# Design review: a minibinder for a bacterial UPF0033 domain-containing protein

## The starting interface

The starting design is a 70-residue minibinder that lays two helices and an N-terminal loop against a bacterial UPF0033 domain-containing protein. Every structure and binding outcome here is computed, not measured.

Target sequence: MTPPIDRASLVPGATVDFEDMGCGDLAIALMDAMKPLQPGQILKVRALDSGAVEDIPAWCRMRGHALLLSPDEQDREHYYIQKGA

Starting binder: RKRRSFSDRDFIELVLFAADRMKEELKRAPDENALRAFRKRERRIAKSIRRYFGPDEVRRFYEKIKKLLQ

A model of the two together, with the target as the first chain:
Amino acid sequence: MTPPIDRASLVPGATVDFEDMGCGDLAIALMDAMKPLQPGQILKVRALDSGAVEDIPAWCRMRGHALLLSPDEQDREHYYIQKGA
Amino acid sequence: RKRRSFSDRDFIELVLFAADRMKEELKRAPDENALRAFRKRERRIAKSIRRYFGPDEVRRFYEKIKKLLQ
Repeated sequence: MTPPIDRASLVPGATVDFEDMGCGDLAIALMDAMKPLQPGQILKVRALDSGAVEDIPAWCRMRGHALLLSPDEQDREHYYIQKGA
Repeated sequence: RKRRSFSDRDFIELVLFAADRMKEELKRAPDENALRAFRKRERRIAKSIRRYFGPDEVRRFYEKIKKLLQ
């Protein structure tokens, strides 16, 4: 059992659970959740919508945020997004 | 009575995000299923815009989407 070390080193500035929220509601919720964070801080997002696997990376790219981690075998539900400048 | 302070920049970024996702639906296969998914996403985003920005911004959304997807 060899979990990725980088995930354990990430310290979220905020954690949110969007459950199966998707589409426009997901994008707006991400914008709202990011507002109180400072650049460089990390938002940990639980997102279960099947479209989020494509929508969250696209949203991060367009907003200038870094998608540090996506769901993987260690954690199937969370995204870690670092707020850009 | 939560005060949401979304700027005009936030609105524009949502429109750009919507246009990007809607273009992606059409790129895959411009068939009936892709058109249905495209219109469903358009309606869902418009509903979110109405809720968080208001009905005037829904009209702006449709106008901008038409330009971006020409």

On binder helix 1, L14 meets target I28, while F17 lies among target A27, D55, A58, W59 and M62. Helix 2 runs along target C23, G24 and D25, and the loop reaches target D32 and K35. Salt bridges surround these contacts, including those from binder R21 and R41 to target D55.

Each trial makes one substitution in the best design so far and is compared with that design. Only predicted improvements are carried forward.

## The hydrophobic patch and the region around target C23 and D55

Trial 1 makes L14Q in helix 1, where the leucine rests against target I28. With L14Q, the binder is predicted to bind the target far less avidly. No reliable bound arrangement emerges, possibly because a polar amide is a poor partner for isoleucine.

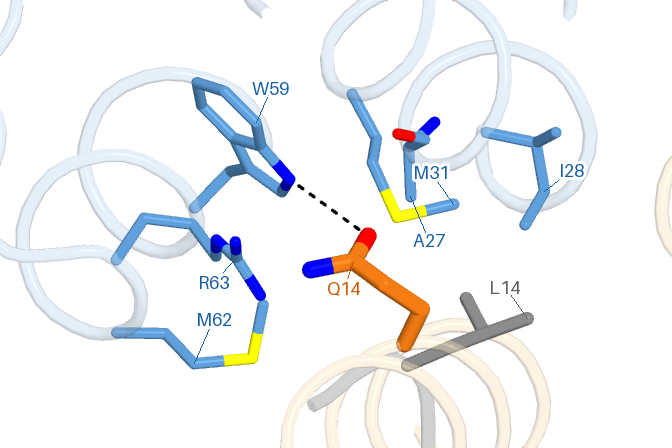
L14Q, with the old side chain in gray, the new one in orange, and target residues including I28, M31 and W59 in blue. Only one of the repeated predictions is pictured each time, with dashes for its possible hydrogen bonds; the text follows the consensus of the predictions, so the two can differ.

Trial 2 makes R41H in helix 2, replacing an arginine paired with target D55. With R41H in place, predicted binding falls sharply. The histidine touches target C23 but loses the salt bridge, and a new pairing of binder R21 with target E54 apparently cannot compensate.

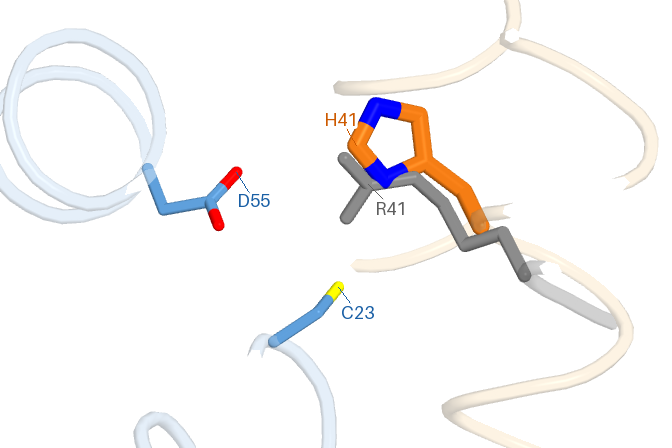
R41H beside target C23 and D55.

Trial 3 makes I45T in helix 2, where the isoleucine lies against target C23. With I45T, modelled binding weakens greatly. The binder's placement becomes uncertain. Threonine keeps the branched shape but probably offers too little nonpolar surface.

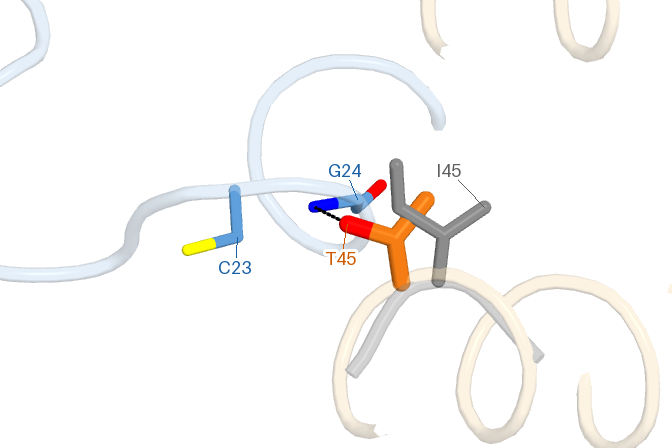
I45T beside target C23 and G24.

Trial 4 makes R21Q in helix 1. The arginine pairs with target D55, touches A58 and sits near the target's positive R61. With R21Q, the binder is expected to bind much less avidly. Glutamine hydrogen-bonds to D55, but losing the charge pair and the A58 contact likely outweighs any relief from repulsion.

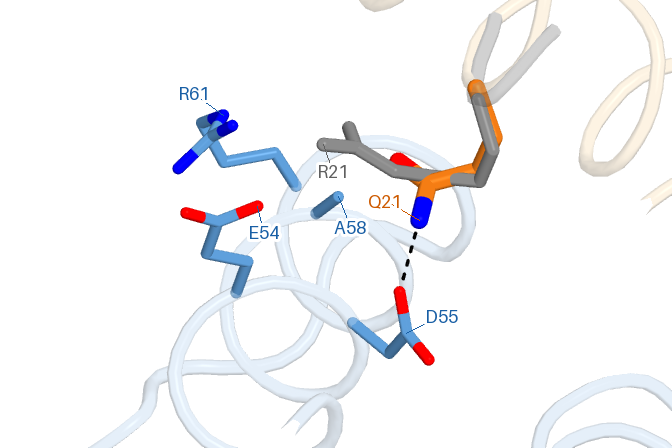
R21Q among target E54, D55, A58 and R61.

Trial 5 makes R44Q in helix 2, where the arginine leans on target C23. With R44Q in place, predicted binding stays about level. Glutamine only grazes C23, suggesting that this contact contributes little. R44 is retained.

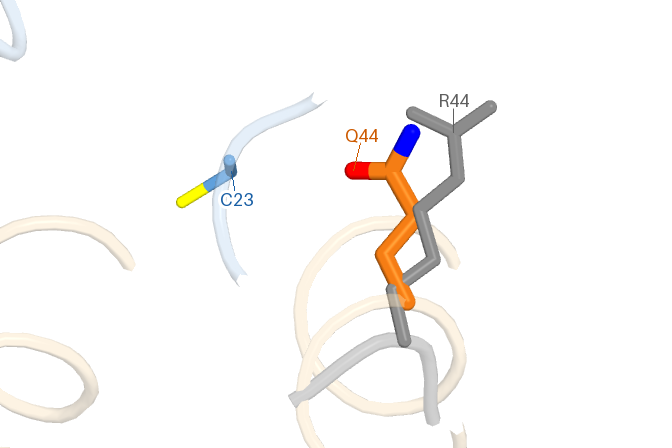
R44Q beside target C23.

Trial 6 makes R41A, again replacing the helix 2 partner of target D55. With R41A, computed binding weakens severely, and no dependable complex is obtained. Alanine, like histidine, presumably lacks the reach and steady charge that the aspartate calls for.

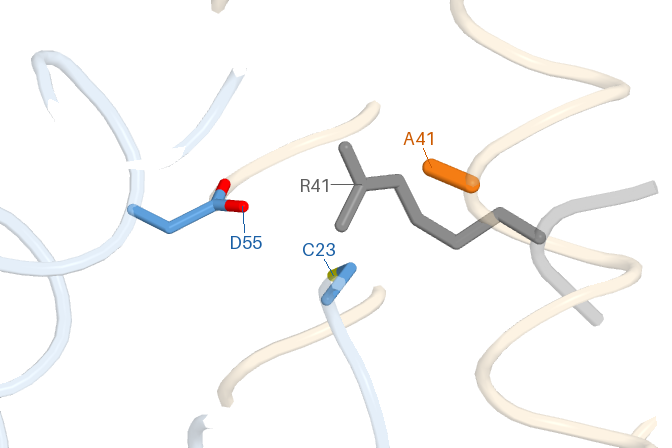
R41A beside target C23 and D55.

Trial 7 makes L14N at the contact with target I28. With L14N, the binder is predicted to bind far less avidly. As with glutamine, its position on the target is unresolved, which points to a need for a hydrophobic side chain.

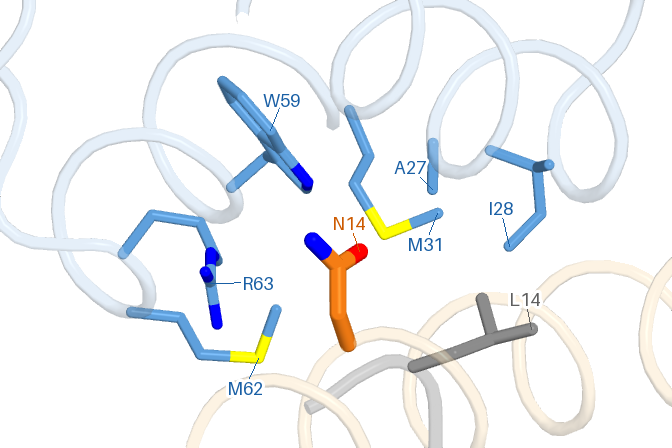
L14N near target I28, M31 and W59.

Trial 8 makes R21H, replacing the arginine that contacts target D55 and A58. With R21H in place, predicted binding falls steeply. Histidine touches target E54 and hydrogen-bonds to D55, but its short, mostly neutral ring seems a poor stand-in for arginine.

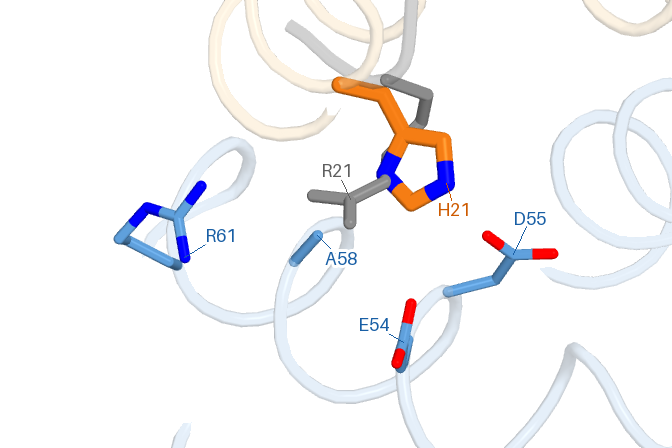
R21H among target E54, D55, A58 and R61.

Trial 9 makes F17I in helix 1, where the ring nestles among target A27, D55, A58, W59 and M62. With F17I, modelled binding weakens greatly. The binder cannot be placed with confidence, perhaps because a shorter, branched side chain cannot fill the ring's space.

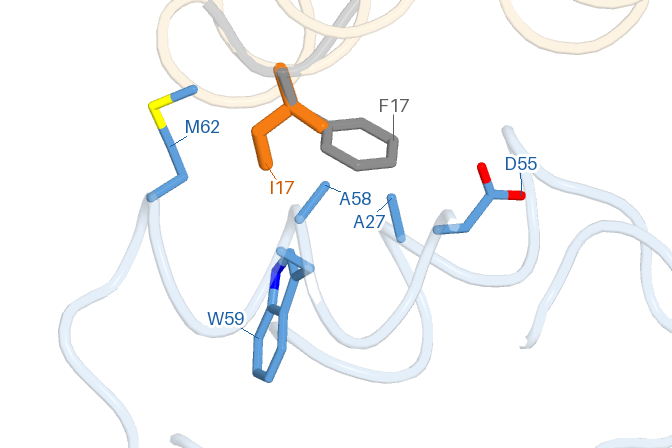
F17I among target A27, D55, A58, W59 and M62.

Trial 10 makes F17L, replacing the same ring in that patch. With F17L, the binder is expected to bind much less avidly. Leucine reaches target A58 and M62 but not A27, D55 or W59. New salt bridges elsewhere do not rescue it, so the ring's size and shape likely matter beyond hydrophobicity alone.

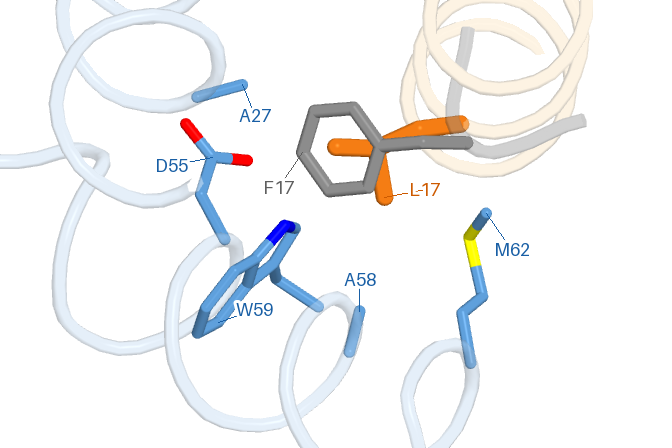
F17L among target A27, D55, A58, W59 and M62.

Trial 11 makes R21K at the position touching target D55 and A58. With R21K in place, predicted binding falls sharply. Lysine pairs with target E54 and D55 but leaves A58, while binder R28 loses its own bridge to E54. All three replacements of R21 give up A58, suggesting that arginine's shape matters along with its charge.

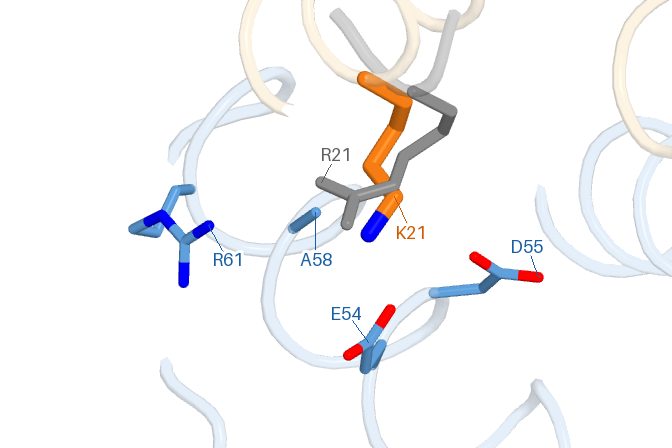
R21K among target E54, D55, A58 and R61.

## The target helix from D25 to K35

Trial 12 makes R51Y in helix 2, where the arginine forms a salt bridge with target D25. With R51Y, computed binding weakens. Tyrosine finds no lasting contact, so the lost charge pair is the likely cost.

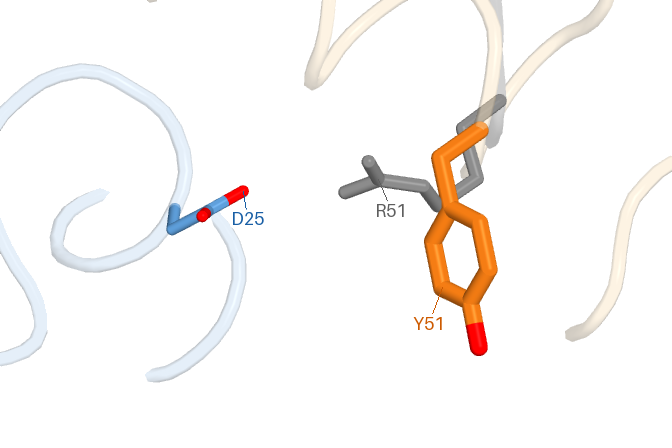
R51Y near target D25.

Trial 13 makes F6R in the loop, where phenylalanine lies across target I28, D32 and K35. With F6R, the binder is predicted to bind the target more avidly. Arginine forms a salt bridge with D32, which plausibly outweighs its closeness to the positive K35. Elsewhere, binder R41 gains contact with target C23, and binder Y52 with target D25. F6R is carried forward.

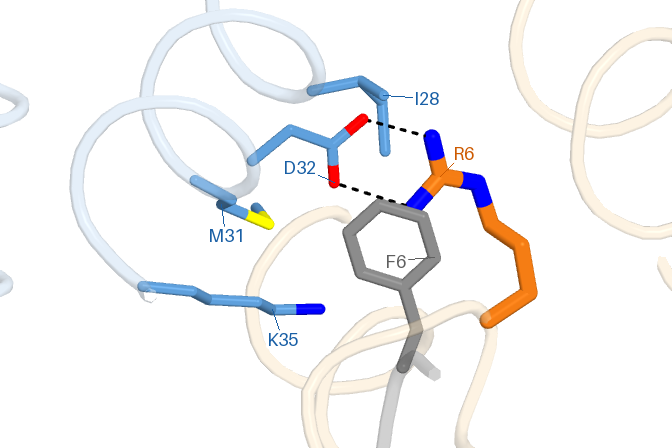
F6R beside target I28, M31, D32 and K35.

Trial 14 makes F53Y in helix 2, at a ring that touches target I28 in the best design so far. With F53Y in place, predicted binding falls. Tyrosine only skims target I28 and M31, and its hydroxyl may sit poorly on this nonpolar surface.

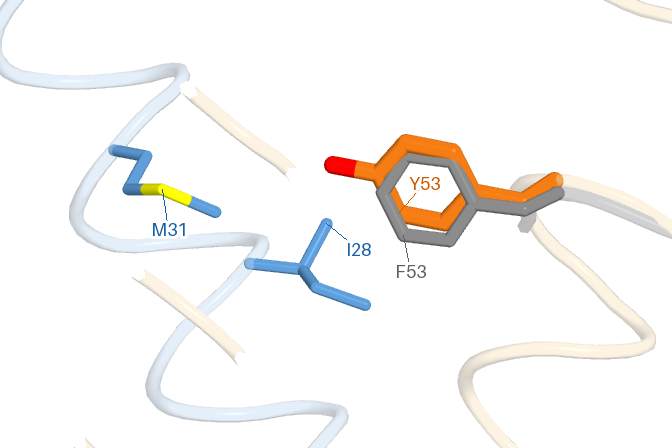
F53Y beside target I28 and M31.

Trial 15 makes S48T in helix 2. The serine sits against target G24 and hydrogen-bonds to both the backbone and side chain of D25. With S48T, modelled binding holds roughly steady. Threonine's hydroxyl keeps these bonds, which may explain the tolerance, though binder Y52 loses touch with target D25. Serine stays.

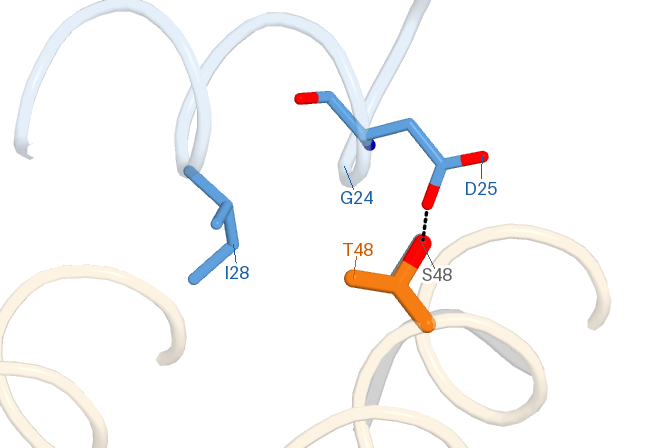
S48T beside target G24, D25 and I28.

## The edges of the interface

Trial 16 makes R28N in helix 1, replacing an arginine paired with target E54. With R28N, the binder is expected to bind about as before. Asparagine makes no persistent contact, so this outlying salt bridge appears dispensable. The substitution is not adopted.

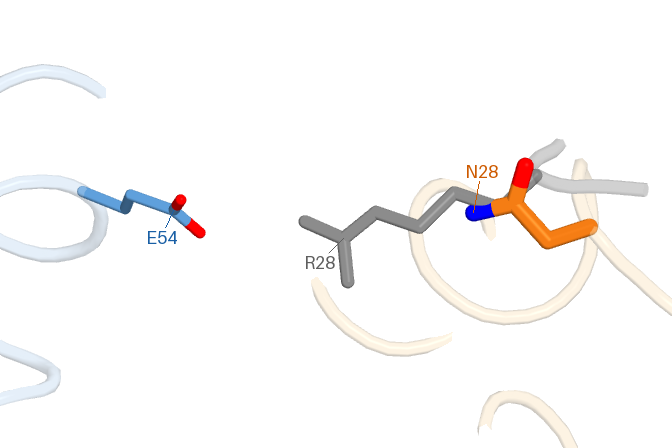
R28N near target E54.

Trial 17 makes S5G in the loop. The serine has a backbone hydrogen bond to target K35 in the starting design, but no stable contact in the best design so far. With S5G in place, predicted binding rises. Glycine has no stable contact either, so local contacts do not explain the gain. A more flexible loop may let the binder settle differently: its L14 now reaches target G24 and its R44 pairs with target D49, while its R28 releases target E54. S5G is carried forward with F6R.

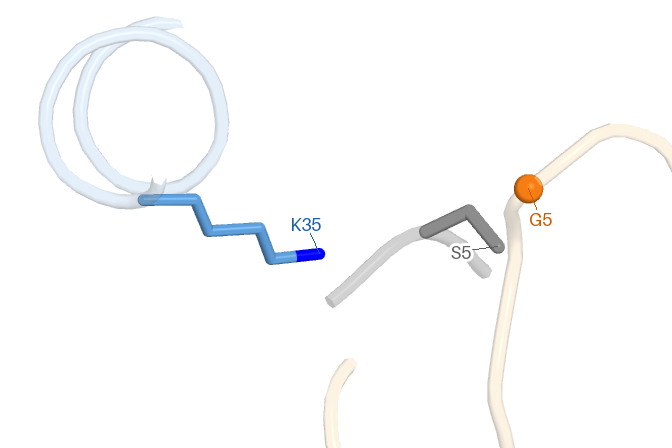
S5G near target K35.

## Binder helix 2 over target G24, D25 and I28

Trial 18 makes S48T in the design carrying S5G and F6R, where the serine still engages target G24 and D25. With S48T, computed binding weakens. Threonine again preserves the hydrogen bonds, and binder Y52 again loses target D25. The contacts do not explain the difference from trial 15, though tolerance for the extra methyl group may depend on how the binder sits.

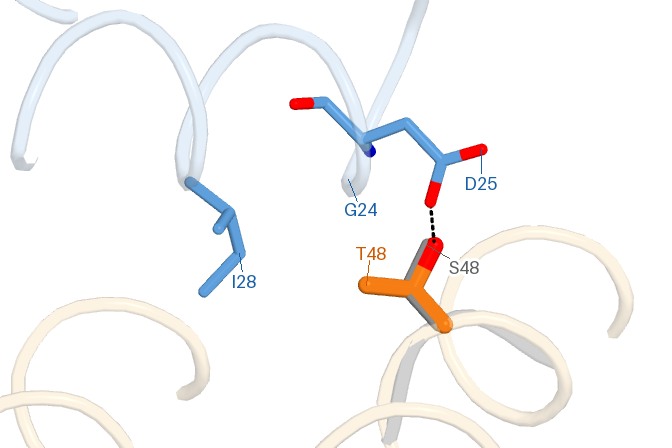
S48T beside target G24, D25 and I28.

Trial 19 makes Y52F in helix 2, where tyrosine touches target D25 and I28. With Y52F, the binder is predicted to bind less avidly. Phenylalanine keeps only I28, while binder L14 leaves target G24 and binder F53 leaves target I28. The hydroxyl may help seat the ring at this boundary between polar and nonpolar surface.

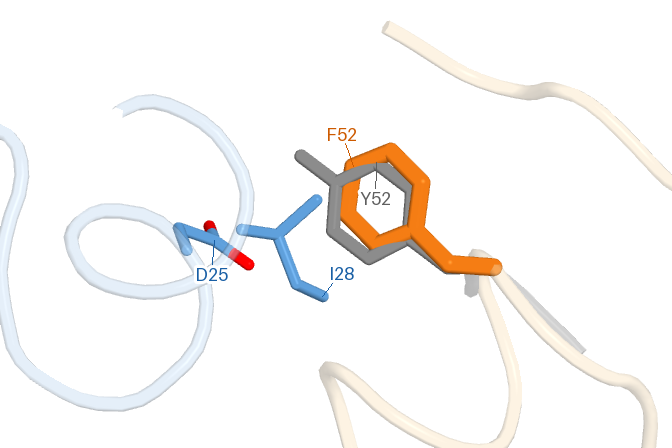
Y52F beside target D25 and I28.

## The whole interface

The best design overall carries S5G and F6R. It is predicted to bind far better than the starting design, and its interface is modelled with confidence.

Final binder: RKRRGRSDRDFIELVLFAADRMKEELKRAPDENALRAFRKRERRIAKSIRRYFGPDEVRRFYEKIKKLLQ

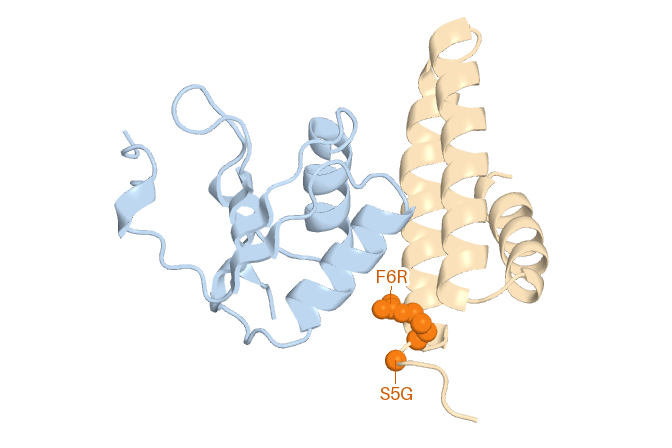
The final complex, with the target in pale blue, the binder in pale orange, and the S5G and F6R positions as orange spheres.

The predictions favor a hydrophobic center on the binder: phenylalanine at 17 against target W59 and M62, leucine at 14 and phenylalanine at 53 against target I28, and isoleucine at 45 against target C23. Around it, they favor arginines facing the target's aspartates, with binder 21 and 41 at D55, 51 at D25 and 6 at D32. Binder S48 and Y52 suit the surface around target D25, and glycine is preferred to serine at loop position 5.

Binder positions 28 and 44 look more permissive, although 44 is tested only in the starting design, which lacks its bridge to target D49. The predictions argue against polar side chains at binder 14 and 45, aliphatic ones at 17, tyrosine at 51 or 53, phenylalanine at 52, and threonine at 48 once G5 is present. They also strongly disfavor shortening R41 or replacing R21, where even lysine falls far short.